The target is a histidine-containing phosphotransfer protein from Maleae, the apple and pear tribe, and the sequence used here may be just one domain of it. The binding site is mostly helical, with many charged side chains and a few nonpolar and aromatic ones.

Target sequence: MAKRELALLVHSLEQQGIFEDFFGDMEVLQEKDPRPFEDLFPEFFTAIEKKIEELAPNLSEANANYAMVQHFSQKIKECAETYGCTRLANYSQDLWDTCASRNNKEECPILFENLKTEYYATKELLIRIAKLESEMSEDEQDEDGK

The design is a 68-residue helical minibinder. Each trial mutates the best design so far, the incumbent, and is compared with it. All structures and binding outcomes here come from computation, and none is measured.

Starting binder: SAREELRELLESLSREERIAVHHYFSVLDAHGGNPESPEVKAAFERLAEVVGPEKAERAVRLDREIDA

A model of the two together, with the target as the first chain:
């Protein structure tokens, strides 16, 4: 049940473009860091949210610093790619590109809000994915019997 | 610049090597930027195993210079 549900969920999300090859990306990561998703994903959440917090003041009207916005956008993109979050990485690239543009900098706050919305949606999906993976372990134990 | 040098370093790496670099930075950020935490030390060891200690040290130094 949990194994099939996990596979169907991830496949659906890949069809939406949220991930591209999620299990392939996670296999690469877990080759050297073999911890389960429930241990890996909270580190991802902490890292991304710290960068979001550090990025935000650089978009204030009083103290805009687009070089720092680009810096943090690149870091968010790289982190998202590491965990297979393709659409989040694309939103991060869009913010980077726009803040580099001479003509479109006023759109950066809007793109930052879109990036945050995508991240928190992705976070909820990753939490669900980690729960299903954990349930696969429990199901396998139950199948062994007592 | 440190930013340009880090980009060039990363572009010279394989996909597996780049993933190890970015994973190290994710772990570092998750643990308050503290290189002495056991989790960060473990991540550095994994990084150095993949890219070699010289490139691992260089990537870390360049990132610190960018954040400074």
């Amino acid at each position: 049940m949990a194994k099939r549900e996990l596979a169907l969920l991830v496949h659906s999300l890949e069809q939406q473009g949220i991930f591209e090859d999620f299990f392939g990306d996670m296999e690469v990561l877990q080759e050297k860091d073999p911890r389960p998703f429930e241990d890996l994903f909270p580190e991802f959440f902490t890292a991304i949210e710290k960068k979001i917090e550090e990025l935000a003041p650089n978009l204030s009207e009083a103290n805009a610093n687009y070089a720092m916005v680009q810096h943090f956008s690149q870091k968010i993109k790289e982190c998202a790619e590491t965990y297979g979050c393709t659409r989040l990485a694309n939103y991060s690239q869009d913010l980077w590109d726009t803040c580099a543009s001479r003509n479109n900098k006023e759109e950066c706050p809007i793109l930052f809000e879109n990036l945050k919305t995508e991240y928190y949606a992705t976070k909820e999906l990753l939490i669900r994915i980690a729960k299903l993976e954990s349930e696969m372990s429990e199901d396998e134990q139950d199948e062994d019997g007592k | 610049s440190a930013r340009e040098e880090l980009r060039e370093l990363l572009e010279s790496l394989s996909r597996e090597e780049r993933i190890a670099v970015h994973h190290y930075f994710s772990v570092l950020d998750a643990h308050g930027g503290n290189p002495e935490s056991p989790e960060v030390k473990a991540a550095f060891e994994r990084l150095a195993e993949v890219v070699g200690p010289e490139k691992a040290e260089r990537a870390v130094r360049l990132d610190r210079e960018i954040d400074a």

Trial 1: what does H22Y+R46K do, in the binder's second and third helices?

Result: a predicted loss. The binder's His22 hydrogen-bonds to the target's Glu78, while its Arg46 lies against target Lys32 and forms a salt bridge with Asp33. The variant cannot be placed reliably, so whether the bulkier ring or the lysine is responsible stays open.

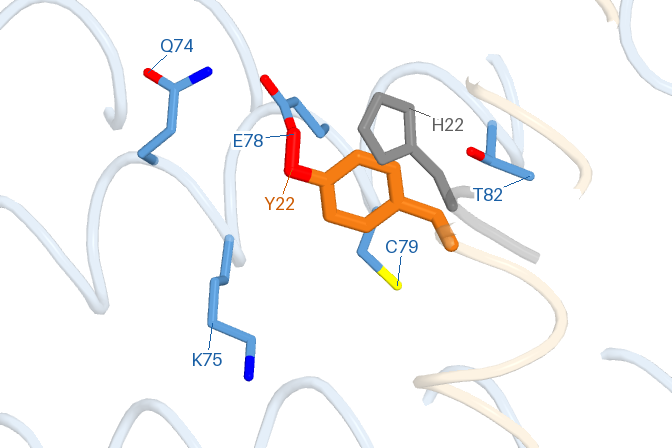
H22Y near target Lys75, Glu78 and Thr82, with the old side chain gray, the new one orange and target residues blue. Here and below, any dashes link polar atoms that lie close in one sampled model; only those that persist from model to model count as bonds in the text.

Trial 2: how does H22Y+H23K fare, changing neighboring histidines in the second helix?

Result: the pair is less likely to bind, by the model. In the incumbent, His23 rests against the target's Leu29 and hydrogen-bonds to its Asp33 and Tyr83. Again the variant's position is uncertain. Tyr22 is common to both trials and therefore a suspect, but it is never tested alone.

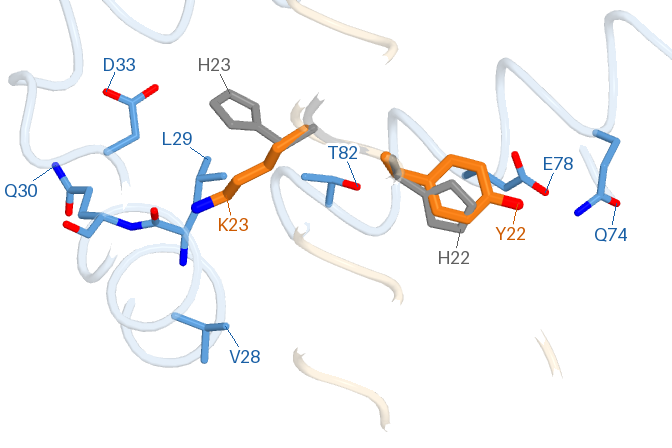
H22Y+H23K laid onto the earlier design's pose, near target Leu29, Asp33, Glu78 and Thr82.

Trial 3: what comes of E16K+H22G, both in the second helix?

Result: a predicted gain, and the variant becomes the incumbent. The binder's Glu16 sits near the target's Glu31, one acid facing another. Lys16 turns that into a salt bridge and lays its hydrocarbon stem against target Val28. Gly22 gives up the hydrogen bond to target Glu78, while binder Leu10 and Ile19 find new contacts. The charge reversal is an appealing explanation, though this trial cannot separate the mutations.

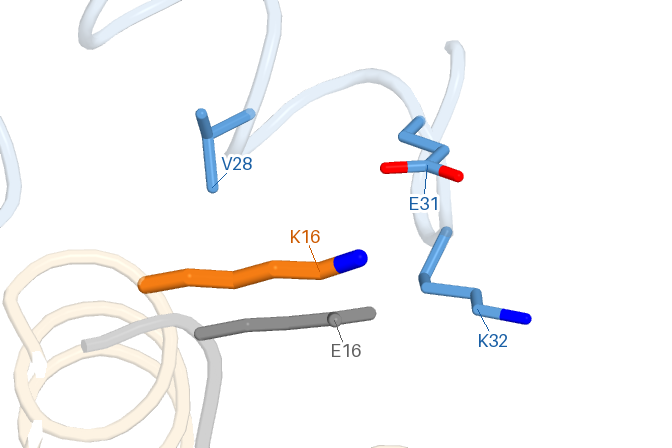
E16K beside target Val28, Glu31 and Lys32.

Trial 4: what about K16W+E49L, in the second and third helices?

Result: the calculation strongly disfavors it. The incumbent pairs Lys16 with the target's Glu31, and Glu49 with the target's Lys32. Neither tryptophan nor leucine can form a salt bridge, which plausibly explains the loss, but the modelled arrangement is too uncertain to show what they do instead.

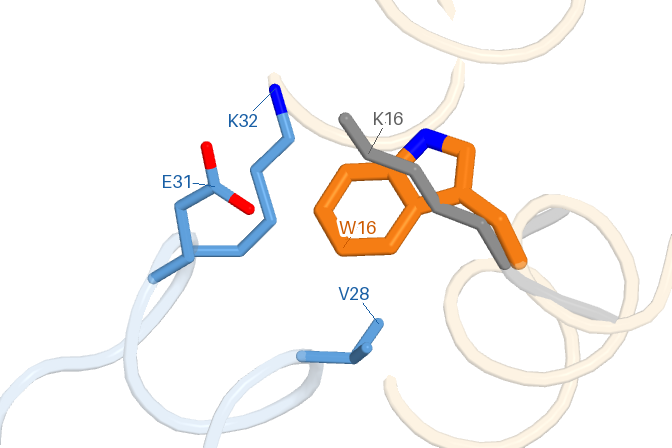
K16W with target Val28, Glu31 and Lys32.

Trial 5: what is the effect of V27K, later in the second helix?

Result: binding becomes less likely, by the model. The binder's Val27 only grazes the target's Glu43. Lys27 forms salt bridges with target Glu43 and Asp33, but also approaches the positive Arg35, and binder Arg46 loses its hold on Asp33. The new charge seems to compete for a partner that is already taken.

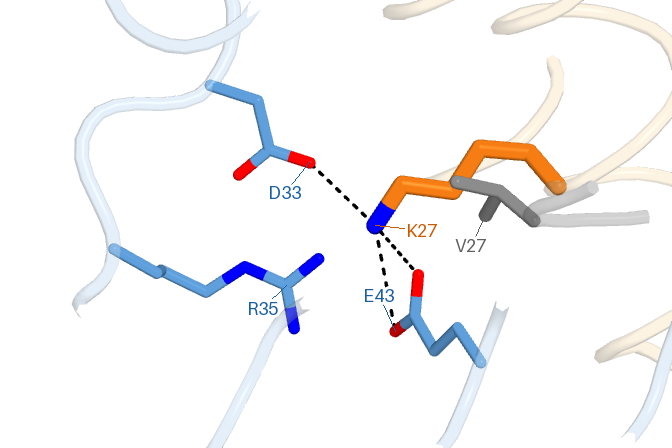
V27K among target Asp33, Arg35 and Glu43.

Trial 6: what happens with K16E, which restores the starting residue?

Result: a predicted loss. Binder position 16 gives up its contact with the target's Val28 and once more presents a negative charge to Glu31. With Gly22 unchanged, this isolates a benefit of lysine over glutamate, most likely from charge complementarity.

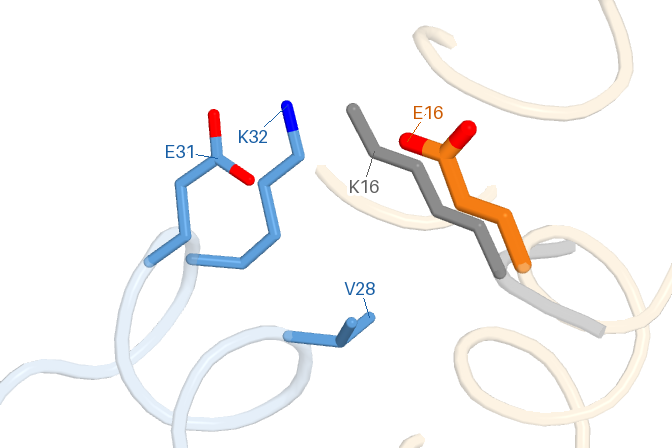
K16E next to target Val28, Glu31 and Lys32.

Trial 7: how does H31I+R46Y do, in a binder loop and the third helix?

Result: the calculation disfavors the pair. His31 only brushes the target's Glu43, and Ile31 makes no lasting contact. Tyr46 stays against target Lys32 and hydrogen-bonds to Glu31, but lacks arginine's salt bridge to Asp33. Binder Lys16 also loses its bridge to Glu31, so the new hydrogen bond may be poor compensation.

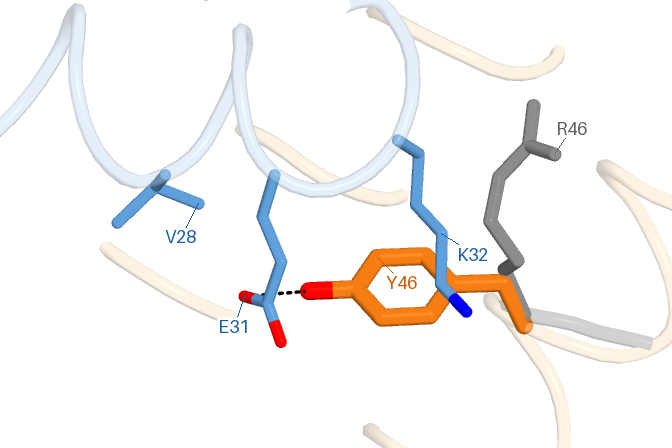
R46Y near target Val28, Glu31 and Lys32, with the old binder laid onto the new pose.

Trial 8: what does H23R bring to the second helix?

Result: the variant is less likely to bind, by the model. Like histidine, Arg23 touches the target's Leu29, and it trades the hydrogen bond to Asp33 for salt bridges with Asp33 and Glu43, plus a hydrogen bond to Tyr83. However, it comes near target Arg35. As with Lys27, repulsion or the cost of confining a charge may outweigh the added pairings.

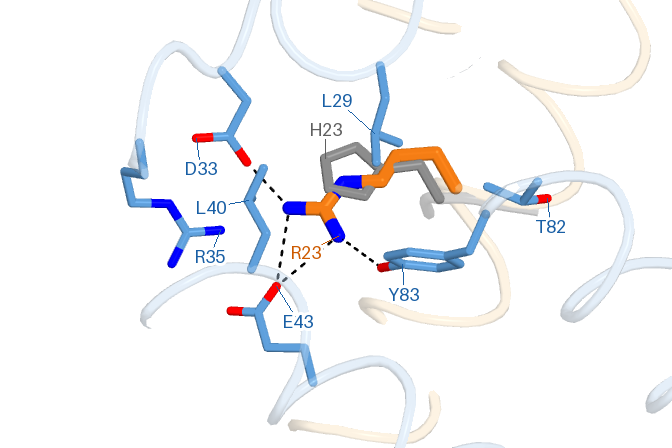
H23R among target Leu29, Asp33, Arg35, Glu43 and Tyr83.

Trial 9: how does E49K fare in the third helix?

Result: a predicted loss. The binder's Glu49 forms a salt bridge with the target's Lys32, and lysine would put a positive charge in its place. Repulsion is a natural inference, although the variant has no dependable modelled position to confirm it.

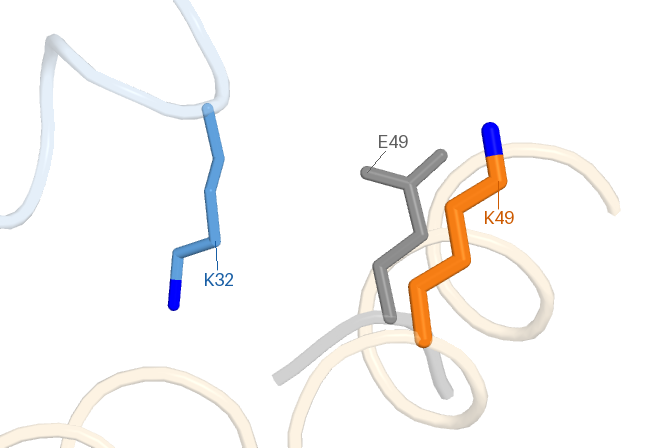
E49K with target Lys32.

Trial 10: what follows from R3K, in the first helix?

Result: essentially no predicted change, and the incumbent stays. The binder's Arg3 rests against the target's His71, whereas Lys3 just skims target Ala67. The arginine's contact appears to contribute little.

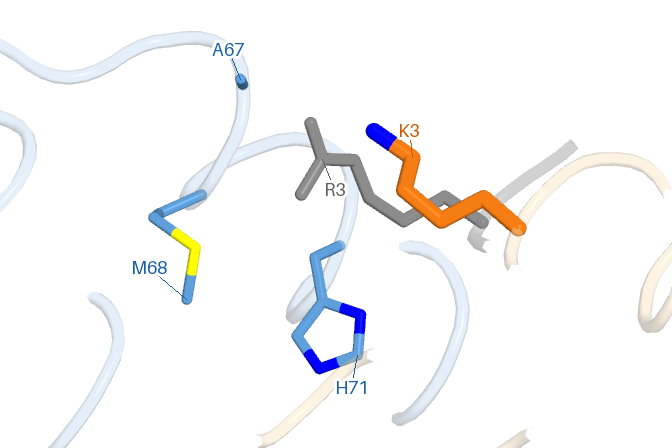
R3K near target Ala67, Met68 and His71.

Trial 11: what does S26T do in the second helix?

Result: a large predicted gain, and Thr26 is carried forward. The binder's Ser26 makes only glancing contact with the target's Glu43, Ala47, Cys79 and Tyr83. Threonine keeps the hydroxyl, adds a methyl group and nestles against Glu43, Cys79 and Tyr83, apparently filling a small hollow. Binder His31 also regains a hydrogen bond to target Glu43, and Val50 settles against target Lys32.

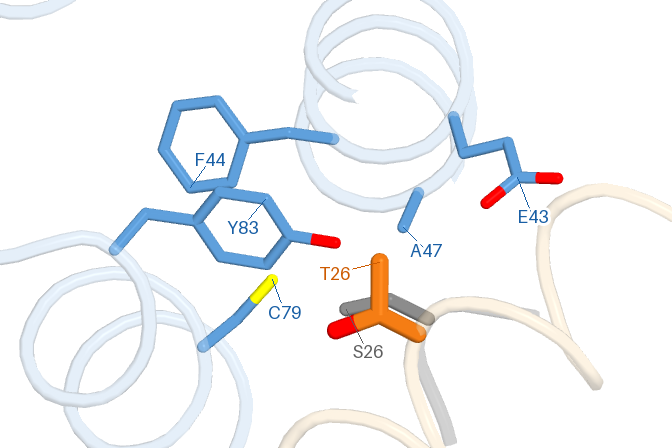
S26T among target Glu43, Phe44, Ala47, Cys79 and Tyr83.

Trial 12: what about A30E, at the end of the second helix?

Result: the variant is much less likely to bind, by the model. The binder's small Ala30 fits against the target's Glu43 and Thr46. Glutamate brings extra bulk and a negative charge right beside Glu43, and binder Thr26 loses its close contacts. The mismatch probably disturbs the whole neighboring patch.

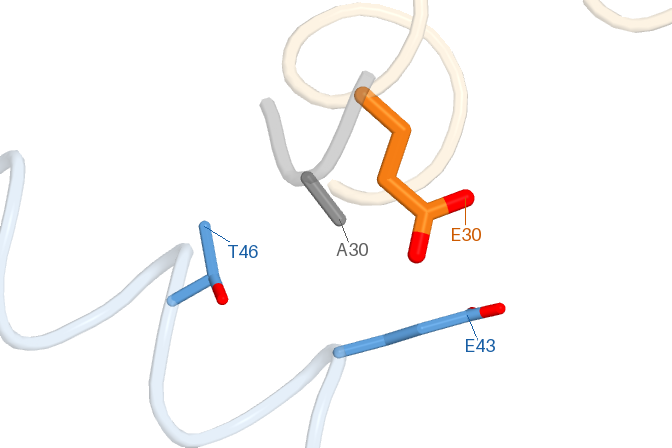
A30E beside target Glu43 and Thr46.

Trial 13: what comes of G22A+R46M, in the second and third helices?

Result: a large predicted loss. Ala22, like glycine, hardly meets the target. Met46 keeps the contact with target Lys32 but cannot form a salt bridge with Asp33, and binder Thr26 slips off target Cys79 and Tyr83. The missing charge is a plausible cause, though the alanine may contribute.

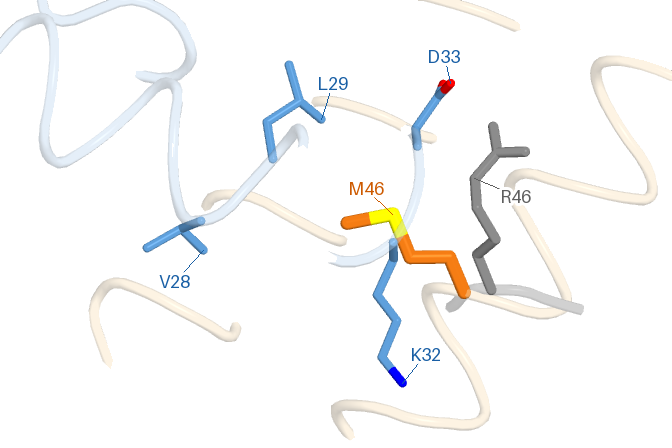
R46M near target Val28, Leu29, Lys32 and Asp33.

Trial 14: how does R46H+E49Q fare, both in the third helix?

Result: it is heavily disfavored by the calculation. His46 still touches the target's Lys32 but no longer engages Asp33, and neutral Gln49 lets go of Lys32. Both salt bridges vanish together, suggesting that polar substitutes are not enough for this pair of charges.

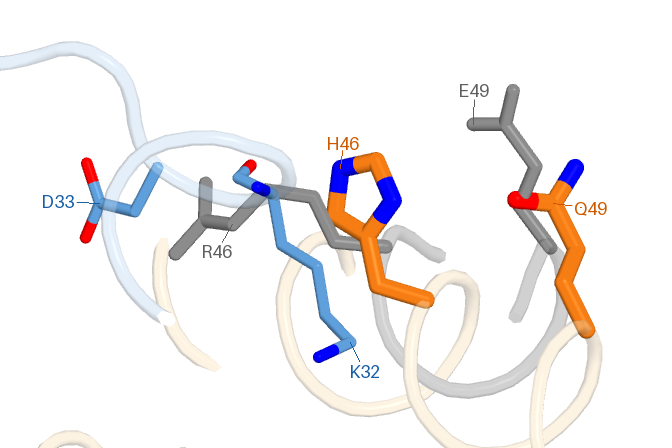
R46H+E49Q with target Lys32 and Asp33.

Trial 15: what is the effect of A42R+R58K, in the third and fourth helices?

Result: the calculation favors it, and both mutations join the incumbent. Neither binder position contacts the target consistently, before or after. Binder Ile19 gains a contact with target Asp25, but the contacts do not really explain the outcome.

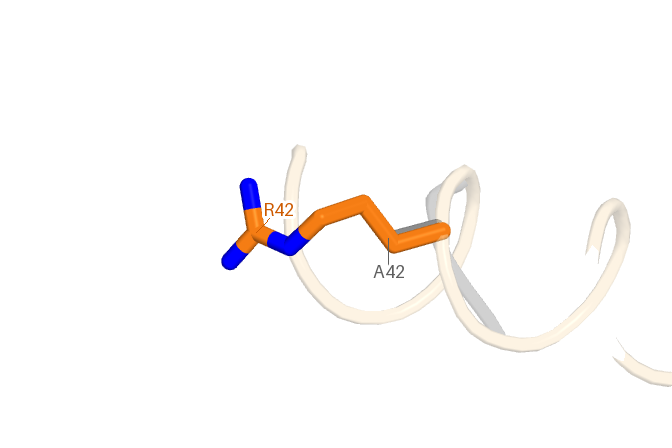
A42R, with no target residue close enough to be drawn.

Trial 16: what happens with K16M+D67N, in the second and fourth helices?

Result: a large predicted loss. Met16 preserves the contact with the target's Val28 but drops the salt bridge to Glu31. Asn67 preserves aspartate's hydrogen bond to target His71 but drops the bridge to Lys75. Each roughly keeps the shape while removing the charge, which points to electrostatics without showing which position matters more.

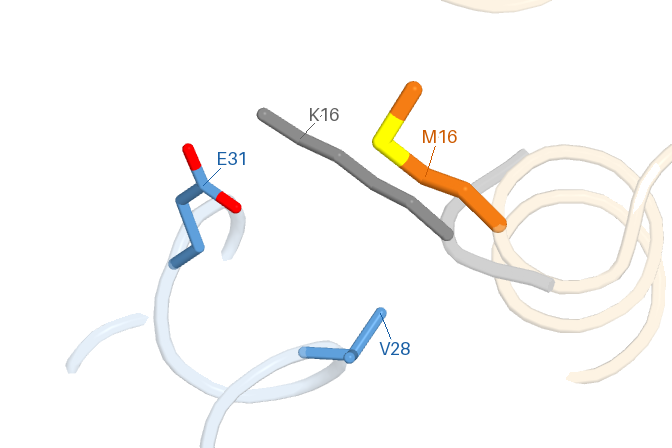
K16M beside target Val28 and Glu31.

Trial 17: how does T26N+D67W do, again in the second and fourth helices?

Result: binding is far less likely, by the model. Asn26 makes only faint contacts where threonine sits snugly against the target's Glu43, Cys79 and Tyr83. Trp67 spreads over target Met68, His71 and Phe72 and keeps a hydrogen bond to His71, but forfeits the salt bridge to Lys75. Either mutation could be costly, and the added aromatic contact does not rescue the pair.

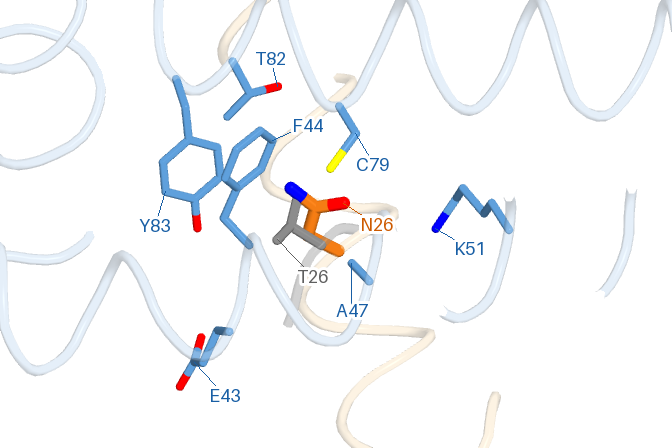
T26N among target Glu43, Ala47, Lys51, Cys79, Thr82 and Tyr83.

Trial 18: what does I19Y do in the second helix?

Result: the calculation strongly disfavors it. The binder's Ile19 lies against the target's Asp25, Val28 and Leu29. Tyrosine reaches out to target Glu81 and Thr82, hydrogen-bonding to Asp25 and the Glu81 backbone, but leaves Leu29. The compact, branched side chain probably fits this spot better than a long ring with a polar tip.

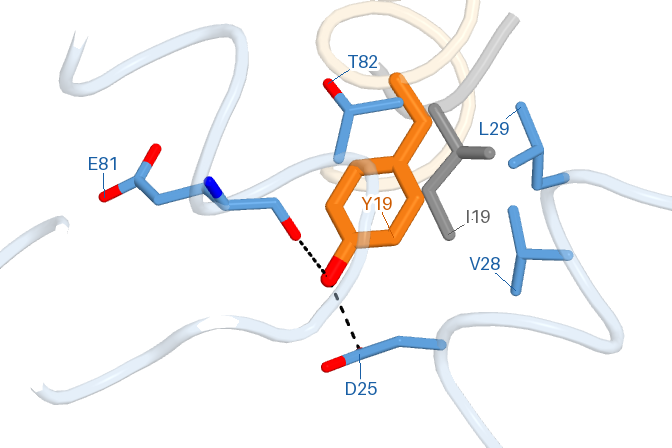
I19Y among target Asp25, Val28, Leu29, Glu81 and Thr82.

The best design overall is the incumbent from trial 15, carrying E16K+H22G+S26T+A42R+R58K. It is much more likely to bind than the start, by the model, and its interface is predicted with confidence.

Final binder: SAREELRELLESLSRKERIAVGHYFTVLDAHGGNPESPEVKRAFERLAEVVGPEKAEKAVRLDREIDA

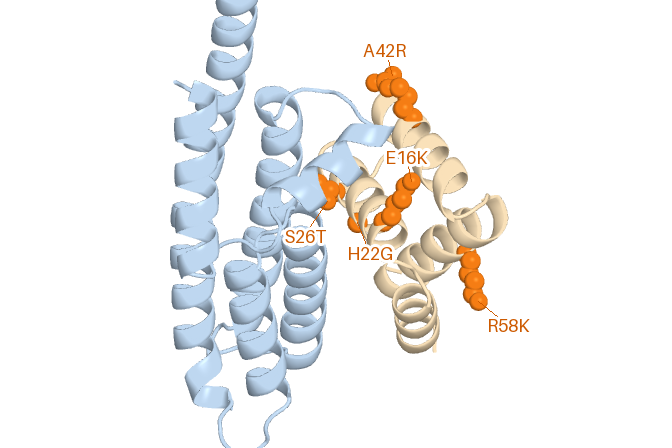
The final complex, with the target pale blue, the binder pale orange and side chains that differ from the start as orange spheres.

For this target, the predictions favor a close-fitting second helix built from modest side chains. The binder's position 26 does best with threonine, against target Glu43, Cys79 and Tyr83. Position 19 suits a compact hydrophobic residue over target Val28 and Leu29, position 23 a histidine beside target Asp33, and position 30 a small, uncharged residue next to target Glu43.

Around these, the predictions favor matched charges. The evidence is most direct for binder Lys16 opposite target Glu31 and binder Glu49 opposite target Lys32. Binder Arg46 with target Asp33, and binder Asp67 with target Lys75, also look worth keeping, though they are only changed alongside other mutations. The binder's Arg15, Asp29 and Asp63 form untested salt bridges with the target's Asp25, Lys51 and Lys75, respectively.

The calculation argues against acids facing the target's Glu31 or Glu43, a lysine facing its Lys32, extra positive charges crowding its Asp33 and Arg35, and tyrosine at binder position 19. Several disfavored variants add salt bridges or hydrogen bonds, so a new contact is best judged together with the fit and pairings it displaces.